# Design review: an antibody Fv against a bacterial thioesterase-like protein

The target is a bacterial fluoroacetyl-CoA-specific thioesterase-like domain-containing protein.

Target sequence: MKPEFKEGLSAEVEKETTEADSAPHLARPVFSTPAMVALMERTSIALLKPYMEEGENSVGAKICVSHIAGTIIGQKVRCKSTVEAIAGRRVTFAVVAYNEKEKIGEGTHERVVIQAKRFAAQ

Starting Fv, numbered sequentially along each chain: VH: QVQLQESGPGLVKPSQTLSLTCSFSGFSIEASKAKIGWIRQPSGKGLEWLAHINYNDRENYNPSLKSRLTISKDTSKNQVSLKITSVTAADTAVYFCARISFTETDFDSWGQGTLVTVSS VL: DIQMTQSTSSLSASVGDRVTITCRASQSIISALNWYQQKPGKAVKLLIYWANMLQSGVPSRFSGSGSGTDYTLTISSLQQEDFATYFCQQDRSLPYTFGQGTKLEIK

Predicted starting complex, target first:
């Protein structure tokens, strides 16, 4: 990781929710919990990207979140990820997501920074 | 209802240690996973972030003052303390404590502030 | 460190006016921008977070906009209670930094 990578950095991703994000078999299509988790992971990966050195990547190690409110498909969602702690190659993120009205989810995510060549060879 | 209140000495002599306490109610750091931070404002000037401490004991300090700052919490008393060593006239300011909610980075609730004057 | 600049230190306006207060970051902060209101003898109040999200309990006449390095706070119809100093603050990275403030005076 580049020396500028430090605790307290944040990044944000915004997206419009689509049918691909919906919970199946519901009477009304809503933004699913797995889709929210994917957005939180994507935002954390986006945070890391400017600070990665050549050959580095990350793998998810843990996600612990609450899905607090529903979102009708077609509405926008925003997610912020903030570096809460760094322990060696393990990075802990605080993650929070909003729809256009309110907070819809929050929690923590952990990723491990790896050398992509070494990880893929095994 | 969330409330924060600062307490401090009012007057401190140069070279001494300034000690501040933030007492808060309407939430607990542990149950809400909050952070408590300190911000100061010299007379007629802007705001300066000093430090914050979170529910998992992570401490963050403004690098410009880091060698002089110590933040600590006592969750059983709903208090967070800040110490500033070796004070000078430049440390004369109104000192605020403020809360950052879980997963957020903004200061969503502030105390009224306490004036600390560093003078002989 | 990311420096925050509010180019206007004071601004005079009348009740009912539309007021815009600007804030510039020394580098892109990707919407990591908050606005606060300070009145003498009162606790500081969060108005806007994430550049454009209105804090609960804040009147809808307040709004935020901007991206990259340039951000604005708008009051669509100024009220007497809006006499205050307004600060922007970045939370993109530590140390968190504030603009020097814009004092809004009501004629």
């Amino acid at each position: 990781m580049k020396p500028e990578f430090k605790e307290g950095l944040s990044a944000e991703v915004e997206k419009e929710t689509t049918e691909a994000d919906s919970a199946p078999h519901l009477a009304r299509p809503v933004f699913s919990t797995p889709a929210m988790v994917a957005l939180m992971e994507r935002t954390s990966i986006a945070l890391l990207k400017p600070y990665m050195e050549e050959g580095e990547n990350s793998v998810g190690a843990k996600i612990c979140v609450s899905h607090i409110a529903g979102t009708i498909i077609g509405q926008k969602v925003r997610c912020k990820s903030t570096v809460e702690a760094i322990a060696g190659r393990r990075v802990t993120f605080a993650v929070v997501a909003y729809n256009e009205k309110e907070k819809i989810g929050e929690g923590t995510h952990e990723r491990v920074v790896i050398q992509a060549k070494r990880f893929a060879a095994q | 209802q969330v409330q924060l209140q600062e307490s401090g000495p009012g007057l401190v002599k140069p070279s001494q240690t300034l000690s501040l306490t933030c007492s808060f109610s309407g939430f607990s750091i542990e149950a809400s996973k909050a952070k408590i931070g300190w911000i100061r404002q010299p007379s007629g000037k802007g705001l300066e972030w000093l430090a914050h401490i979170n529910y998992n004991d992570r401490e963050n300090y403004n690098p410009s003052l880091k060698s002089r700052l110590t933040i600590s919490k006592d969750t059983s008393k709903n208090q967070v303390s800040l110490k500033i060593t070796s004070v000078t006239a430049a440390d004369t300011a109104v000192y605020f404590c403020a809360r950052i909610s879980f997963t957020e980075t903004d200061f969503d609730s502030w105390g009224q502030g306490t004036l600390v004057t560093v003078s002989s | 460190d990311i420096q925050m600049t509010q180019s206007t230190s004071s601004l005079s306006a009348s009740v009912g006016d539309r007021v815009t207060i600007t804030c510039r970051a020394s580098q892109s902060i990707i919407s990591a921008l908050n606005w606060y209101q300070q009145k003498p003898g009162k606790a500081v109040k969060l108005l806007i977070y994430w550049a454009n999200m209105l804090q609960s309990g804040v009147p809808s006449r307040f709004s935020g906009s901007g991206s990259g390095t340039d951000y604005t706070l708008t009051i669509s119809s100024l009220q007497q209670e809006d006499f205050a100093t307004y600060f922007c603050q970045q939370d993109r990275s530590l140390p968190y930094t504030f603009g020097q403030g814009t004092k809004l005076e009501i004629k």

All structures and binding changes described here come from computational prediction, not from experiment.

## Heavy CDR-H3 and the interface rim

The first mutant, heavy F102V, leaves predicted affinity about the same. In CDR-H3, heavy Phe102 lies against the target strand formed by Glu106, Gly107 and Thr108, whereas the smaller valine only grazes target Ala94. Heavy Glu104 trades its salt bridge with target Lys80 for a backbone hydrogen bond, and light Trp50 gains a hydrogen bond to target Glu12. Such adjustments may offset the missing ring. The starting design remains the running best.

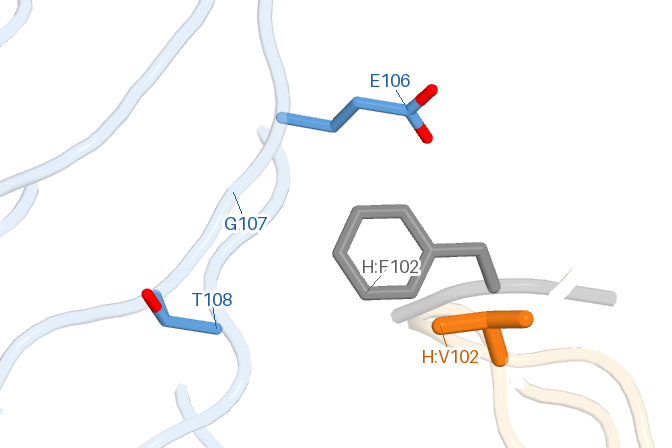
Heavy F102V beside target Glu106, Gly107 and Thr108, with the old side chain gray, the new one orange and the target residues blue. In every panel, a dashed line is a polar contact in that particular model; the text follows the consensus of the predictions, so the two can differ.

Heavy N56R + light I30L is predicted to boost binding and becomes the running best. In CDR-H2, heavy Asn56 skims target Glu84, and the arginine skims target Thr92 instead. In CDR-L1, light residue 30 makes only glancing contact with target Glu12 before and after. These contacts do not explain the gain, and neither swap can be credited alone.

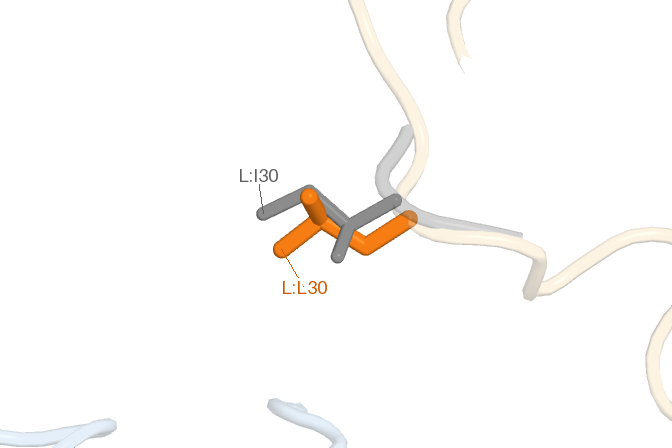
Light I30L, with no target residue near enough to be drawn.

## Light CDR-L3 and CDR-L2

With light R92K + L94G, predicted affinity decreases sharply, and both swaps are dropped. In the running best, light Arg92 pairs backbone to backbone with target Ser10, adding further hydrogen bonds and packing there. Light Leu94 makes a backbone hydrogen bond to target Lys6 and rests on target Gly8. The mutant cannot be placed reliably on the target. Lysine offers fewer hydrogen-bond donors than arginine, while glycine removes packing and loosens the backbone, so either could unsettle CDR-L3.

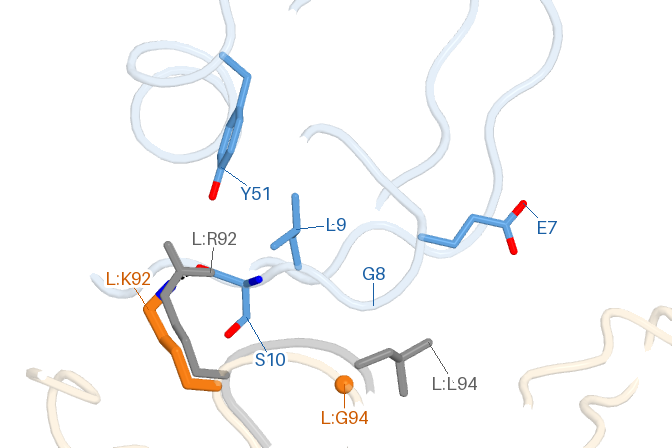
Light R92K + L94G with target Glu7, Gly8, Leu9, Ser10 and Tyr51.

Light M53R + R92K is computed to be strongly unfavorable and is not kept. Besides altering the residue that holds target Ser10, it replaces light Met53, which leans on target Tyr98 from CDR-L2, with a charged side chain. No dependable complex emerges. The shared lysine swap is a suspect in both this loss and the previous one, but neither mutant isolates it.

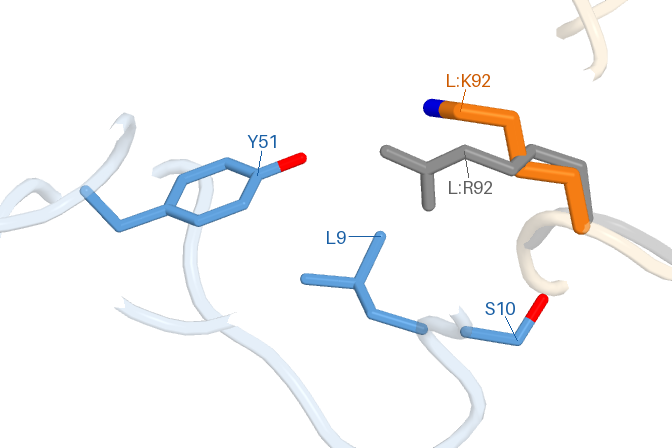
Light R92K, overlaid on the earlier design's pose, with target Leu9, Ser10 and Tyr51.

## The strand face from target Glu12 to Tyr98

Heavy T105Q outperforms the running best in silico and is carried forward. Heavy Thr105 in CDR-H3 hydrogen-bonds to target Lys80 and sits against target Thr82. Glutamine keeps only the Thr82 contact, and heavy Thr103 stops packing against target Glu106. The longer, unbranched side chain might let the loop settle more comfortably, but the contacts themselves do not account for the improvement.

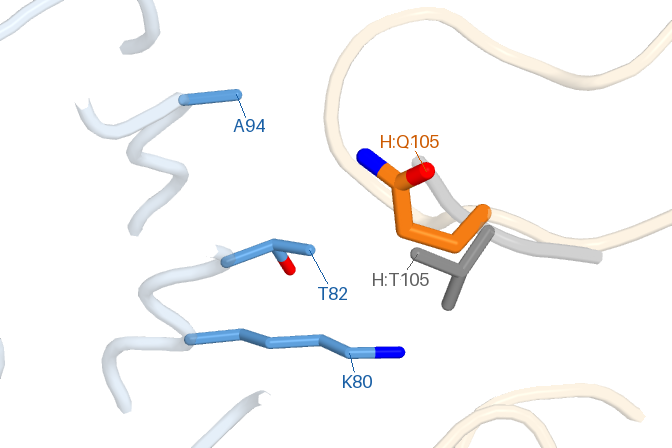
Heavy T105Q with target Lys80, Thr82 and Ala94.

Light L30K + W50I is predicted to diminish binding greatly, so the running best stands. Light Leu30 now rests on target Ala11. Light Trp50 in CDR-L2 spreads across target Arg78, Cys79, Lys80 and Tyr98, with a hydrogen bond to target Glu12 and a backbone hydrogen bond to Arg78. The mutant's binding mode is uncertain. A flat indole suits the long aliphatic stems of arginine and lysine, and isoleucine probably cannot cover the same area, although the new charge at light position 30 may also contribute.

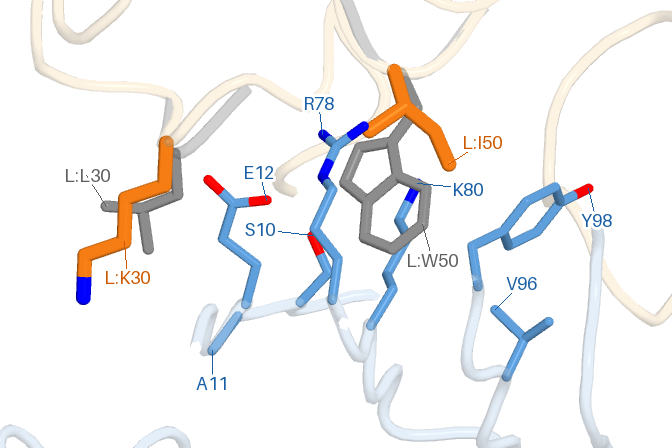
Light L30K + W50I, overlaid on the earlier design's pose, with target Ala11, Glu12, Arg78, Lys80 and Tyr98.

Heavy S101G + light L30I underperforms in silico and is set aside. Heavy residue 101 has no stable contact with the target as serine or glycine, though glycine could make CDR-H3 more flexible. Restoring light Ile30 shifts packing from target Ala11 to Glu12, and light Ser31 loses its hydrogen bond to that glutamate. Either change could be responsible.

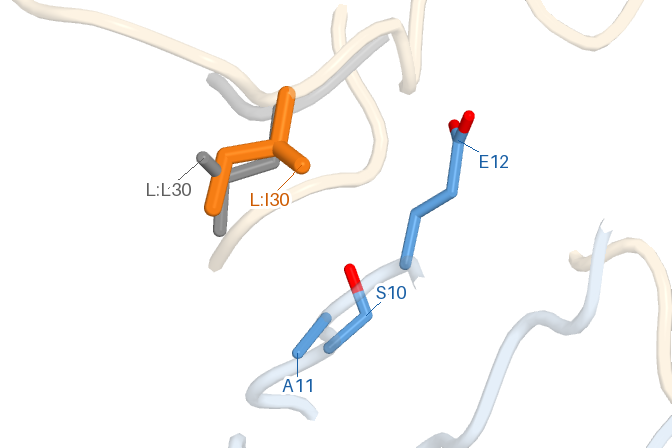
Light L30I with target Ser10, Ala11 and Glu12.

For heavy Q105M + light W50Y, predicted affinity decreases steeply, and neither swap is retained. Methionine removes the polar amide beside target Thr82, while tyrosine puts a smaller ring with a projecting hydroxyl in place of the indole over target Arg78 and Lys80. Without a trustworthy structure for the mutant, the new contacts are unknown, and the loss cannot be assigned to either position.

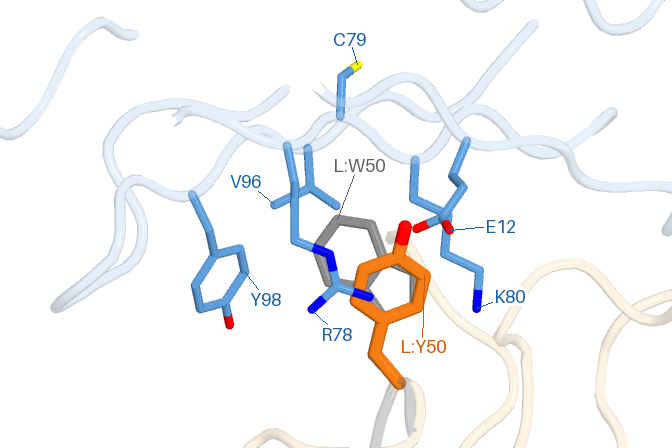
Light W50Y, overlaid on the earlier design's pose, with target Glu12, Arg78, Cys79, Lys80 and Tyr98.

Heavy R58W + light L30I is computed to be unfavorable and is discarded. Heavy Arg58 in CDR-H2 forms a salt bridge with target Glu7 and touches target Ala85. Tryptophan gives up the bridge and lies on target Glu84 and Ala85, while heavy Tyr55 loses its hold on Glu84. Light Ile30 again moves onto target Glu12 as the light Ser31 hydrogen bond disappears. That repetition suggests leucine fits better here, although both reversions come with a second swap.

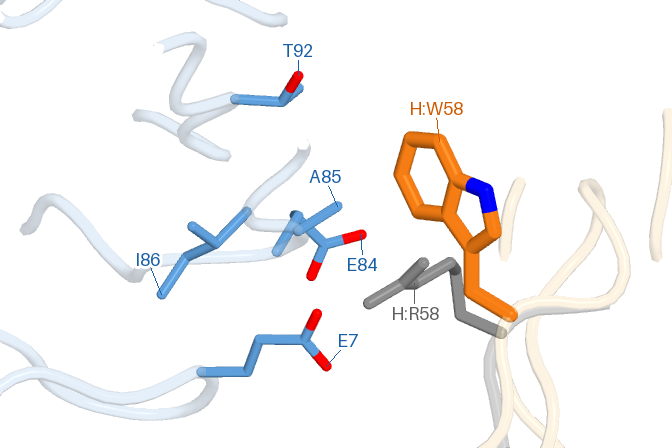
Heavy R58W with target Glu7, Glu84, Ala85, Ile86 and Thr92.

Light W50F performs about as well as the running best in silico, and tryptophan stays. Phenylalanine still covers target Arg78, Lys80 and Tyr98 and keeps the backbone hydrogen bond to Arg78. It loses target Cys79 and, lacking a side-chain donor, simply packs against target Glu12. Elsewhere, a salt bridge from heavy Lys35 replaces heavy Tyr55 at target Glu84, and heavy Glu104 loses its hydrogen bond to target Tyr98. Ring packing seems to matter more than the indole's hydrogen bond. The earlier tyrosine mutant may therefore suffer from its hydroxyl or from its companion swap.

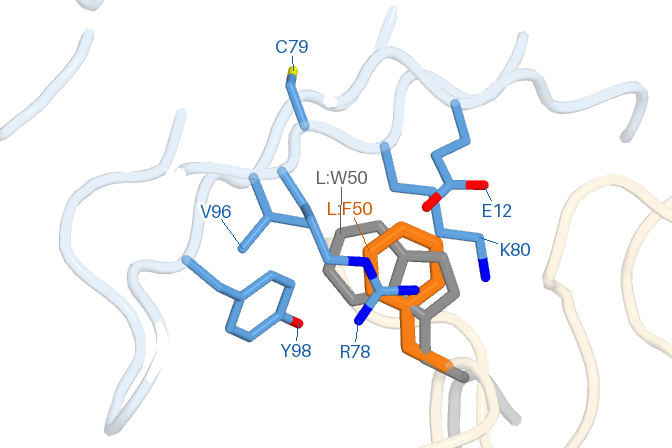
Light W50F with target Glu12, Arg78, Cys79, Lys80 and Tyr98.

Light L30H + M53D underperforms by a wide margin in silico and is not adopted. The swaps replace two hydrophobic residues, light Leu30 on target Ala11 and light Met53 on target Tyr98, and the prediction settles on no clear arrangement. Aspartate is short and costly to strip of water, making it a plausible poor partner for the tyrosine ring, but the histidine may share the blame.

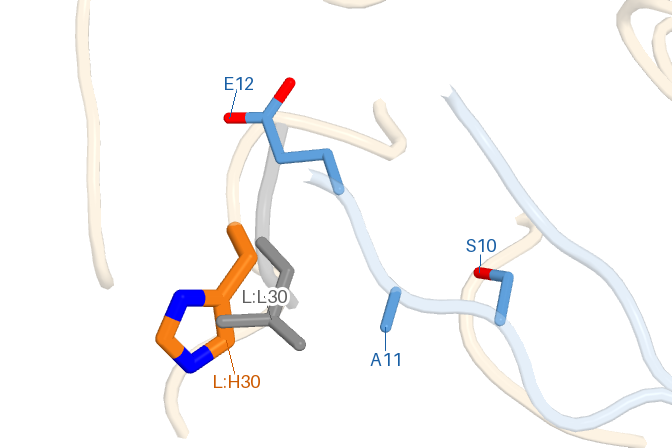
Light L30H, overlaid on the earlier design's pose, with target Ser10, Ala11 and Glu12.

## Target Lys6 to Glu12 and the neighboring strands

Light S93D is computed to be roughly neutral, leaving the running best unchanged. Light Ser93 in CDR-L3 only brushes target Lys6, Gly8 and Leu9. Aspartate forms a salt bridge with Lys6 and packs against Leu9, and heavy Arg58 gains packing with target Glu7. An ion pair at the rim may recover little more than the cost of desolvating its charges, which would explain why these additions bring no clear benefit.

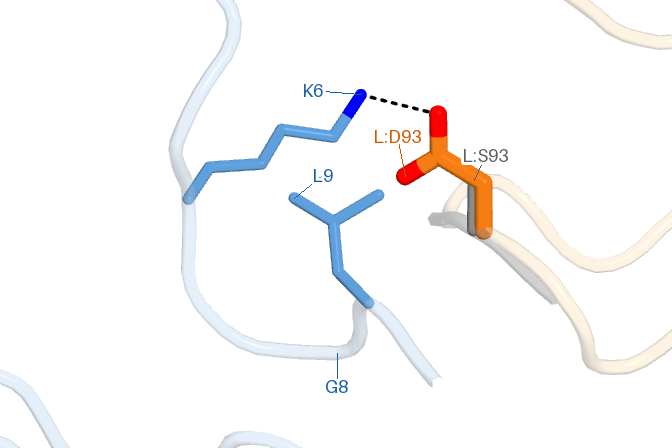
Light S93D with target Lys6, Gly8 and Leu9.

Predicted affinity decreases with light W50Q, which is dropped. Glutamine hydrogen-bonds to target Glu12 and Lys80 and preserves the backbone bond to target Arg78, but the indole's broad packing is gone. The heavy Tyr55 and Glu104 contacts that disappear here also disappear in the neutral phenylalanine mutant, so they are unlikely to be the cause. The comparison suggests that polar bonds cannot replace a flat, hydrophobic surface at this position.

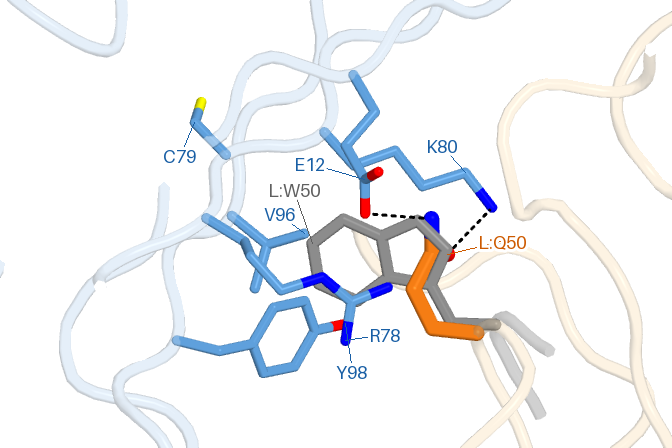
Light W50Q with target Glu12, Arg78, Cys79, Lys80 and Tyr98.

Heavy R58N has little effect on predicted binding, and arginine is retained. In place of the salt bridge to target Glu7 and the packing against target Ala85, asparagine hydrogen-bonds to Glu7 and to the backbone of target Glu84. A polar partner for Glu7 appears sufficient without a positive charge. This fits the earlier tryptophan mutant, which makes no such bond, though it also carries a light-chain swap.

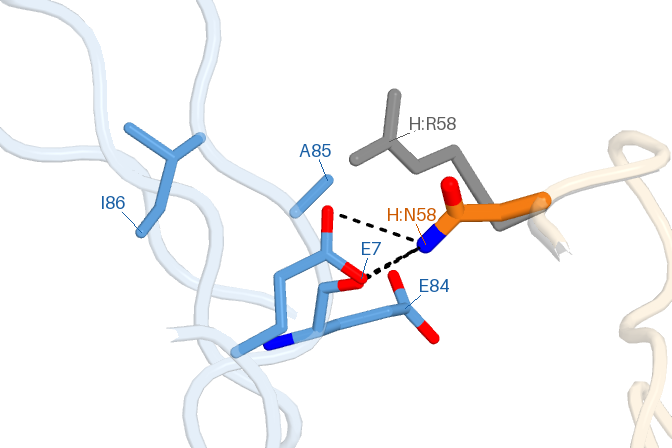
Heavy R58N with target Glu7, Glu84, Ala85 and Ile86.

Heavy F102N + light R92V is predicted to diminish binding severely and is rejected. It removes the heavy-chain ring from target Gly107 and Thr108, along with the light-chain arginine that grips target Ser10 and, in this running best, hydrogen-bonds to target Tyr51. The mutant yields no reliable docked structure. Since heavy position 102 tolerates valine in the starting design, the light-chain swap is the likelier cause, but asparagine is untested alone.

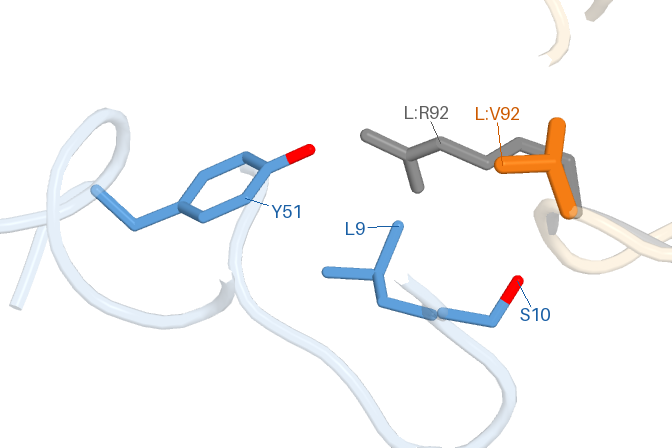
Light R92V with target Leu9, Ser10 and Tyr51.

Light R92A is computed to be highly unfavorable, and the running best holds. Alanine keeps the backbone pairing with target Ser10 but loses the packing there, the additional hydrogen bond to its backbone and the bond to target Tyr51. Farther away, heavy Tyr55 releases target Glu84, and heavy Thr103 loses its hydrogen bond to target Glu106. This single swap shows that the prediction depends on the arginine side chain. Its reach and guanidinium group probably anchor CDR-L3, consistent with the large losses in the lysine and valine mutants.

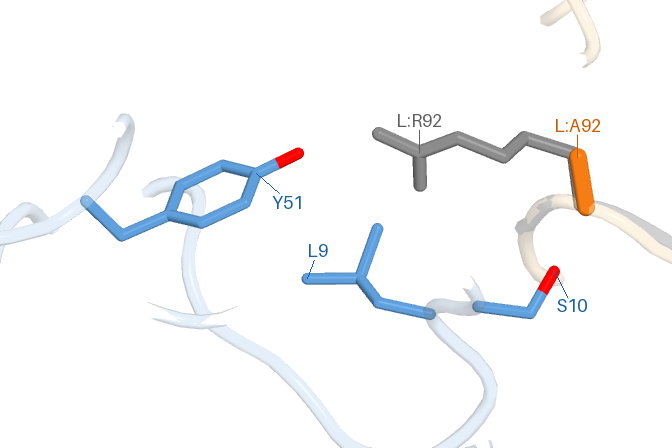
Light R92A with target Leu9, Ser10 and Tyr51.

## The whole interface

The overall best design carries heavy N56R + heavy T105Q + light I30L. It far outperforms the starting Fv in silico, and its interface is predicted with confidence.

Final sequence: VH: QVQLQESGPGLVKPSQTLSLTCSFSGFSIEASKAKIGWIRQPSGKGLEWLAHINYRDRENYNPSLKSRLTISKDTSKNQVSLKITSVTAADTAVYFCARISFTEQDFDSWGQGTLVTVSS VL: DIQMTQSTSSLSASVGDRVTITCRASQSILSALNWYQQKPGKAVKLLIYWANMLQSGVPSRFSGSGSGTDYTLTISSLQQEDFATYFCQQDRSLPYTFGQGTKLEIK

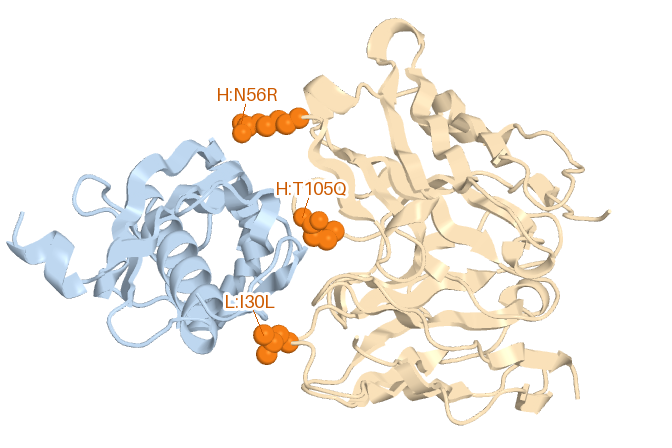
The final complex, with the target pale blue, the binder pale orange and the side chains that differ from the start as orange spheres.

The predictions favor a binder with two light-chain anchors: arginine at position 92 against target Ser10 and Tyr51, and tryptophan or phenylalanine at position 50 over target Arg78, Lys80 and Tyr98. Hydrophobic light Leu30 and Met53 also look worth keeping, though that evidence comes from paired swaps.

On the heavy chain, the predictions favor glutamine over threonine at position 105, beside target Thr82, and accept arginine or asparagine at position 58, facing target Glu7. Heavy Arg56 is part of a favorable pair, with its own share unknown. Heavy Thr103 lies along target Ala94 to Val96, and heavy Glu104 pairs with target Lys103, but neither is tested by a swap. Heavy position 102 tolerates valine, and light position 93 tolerates aspartate.

For predicted affinity, the clearest things to avoid are replacing light Arg92 and trading the ring at light position 50 for a small polar side chain. Charges at light positions 30 or 53, and new glycines in either CDR3, deserve caution because they appear only in unfavorable pairs.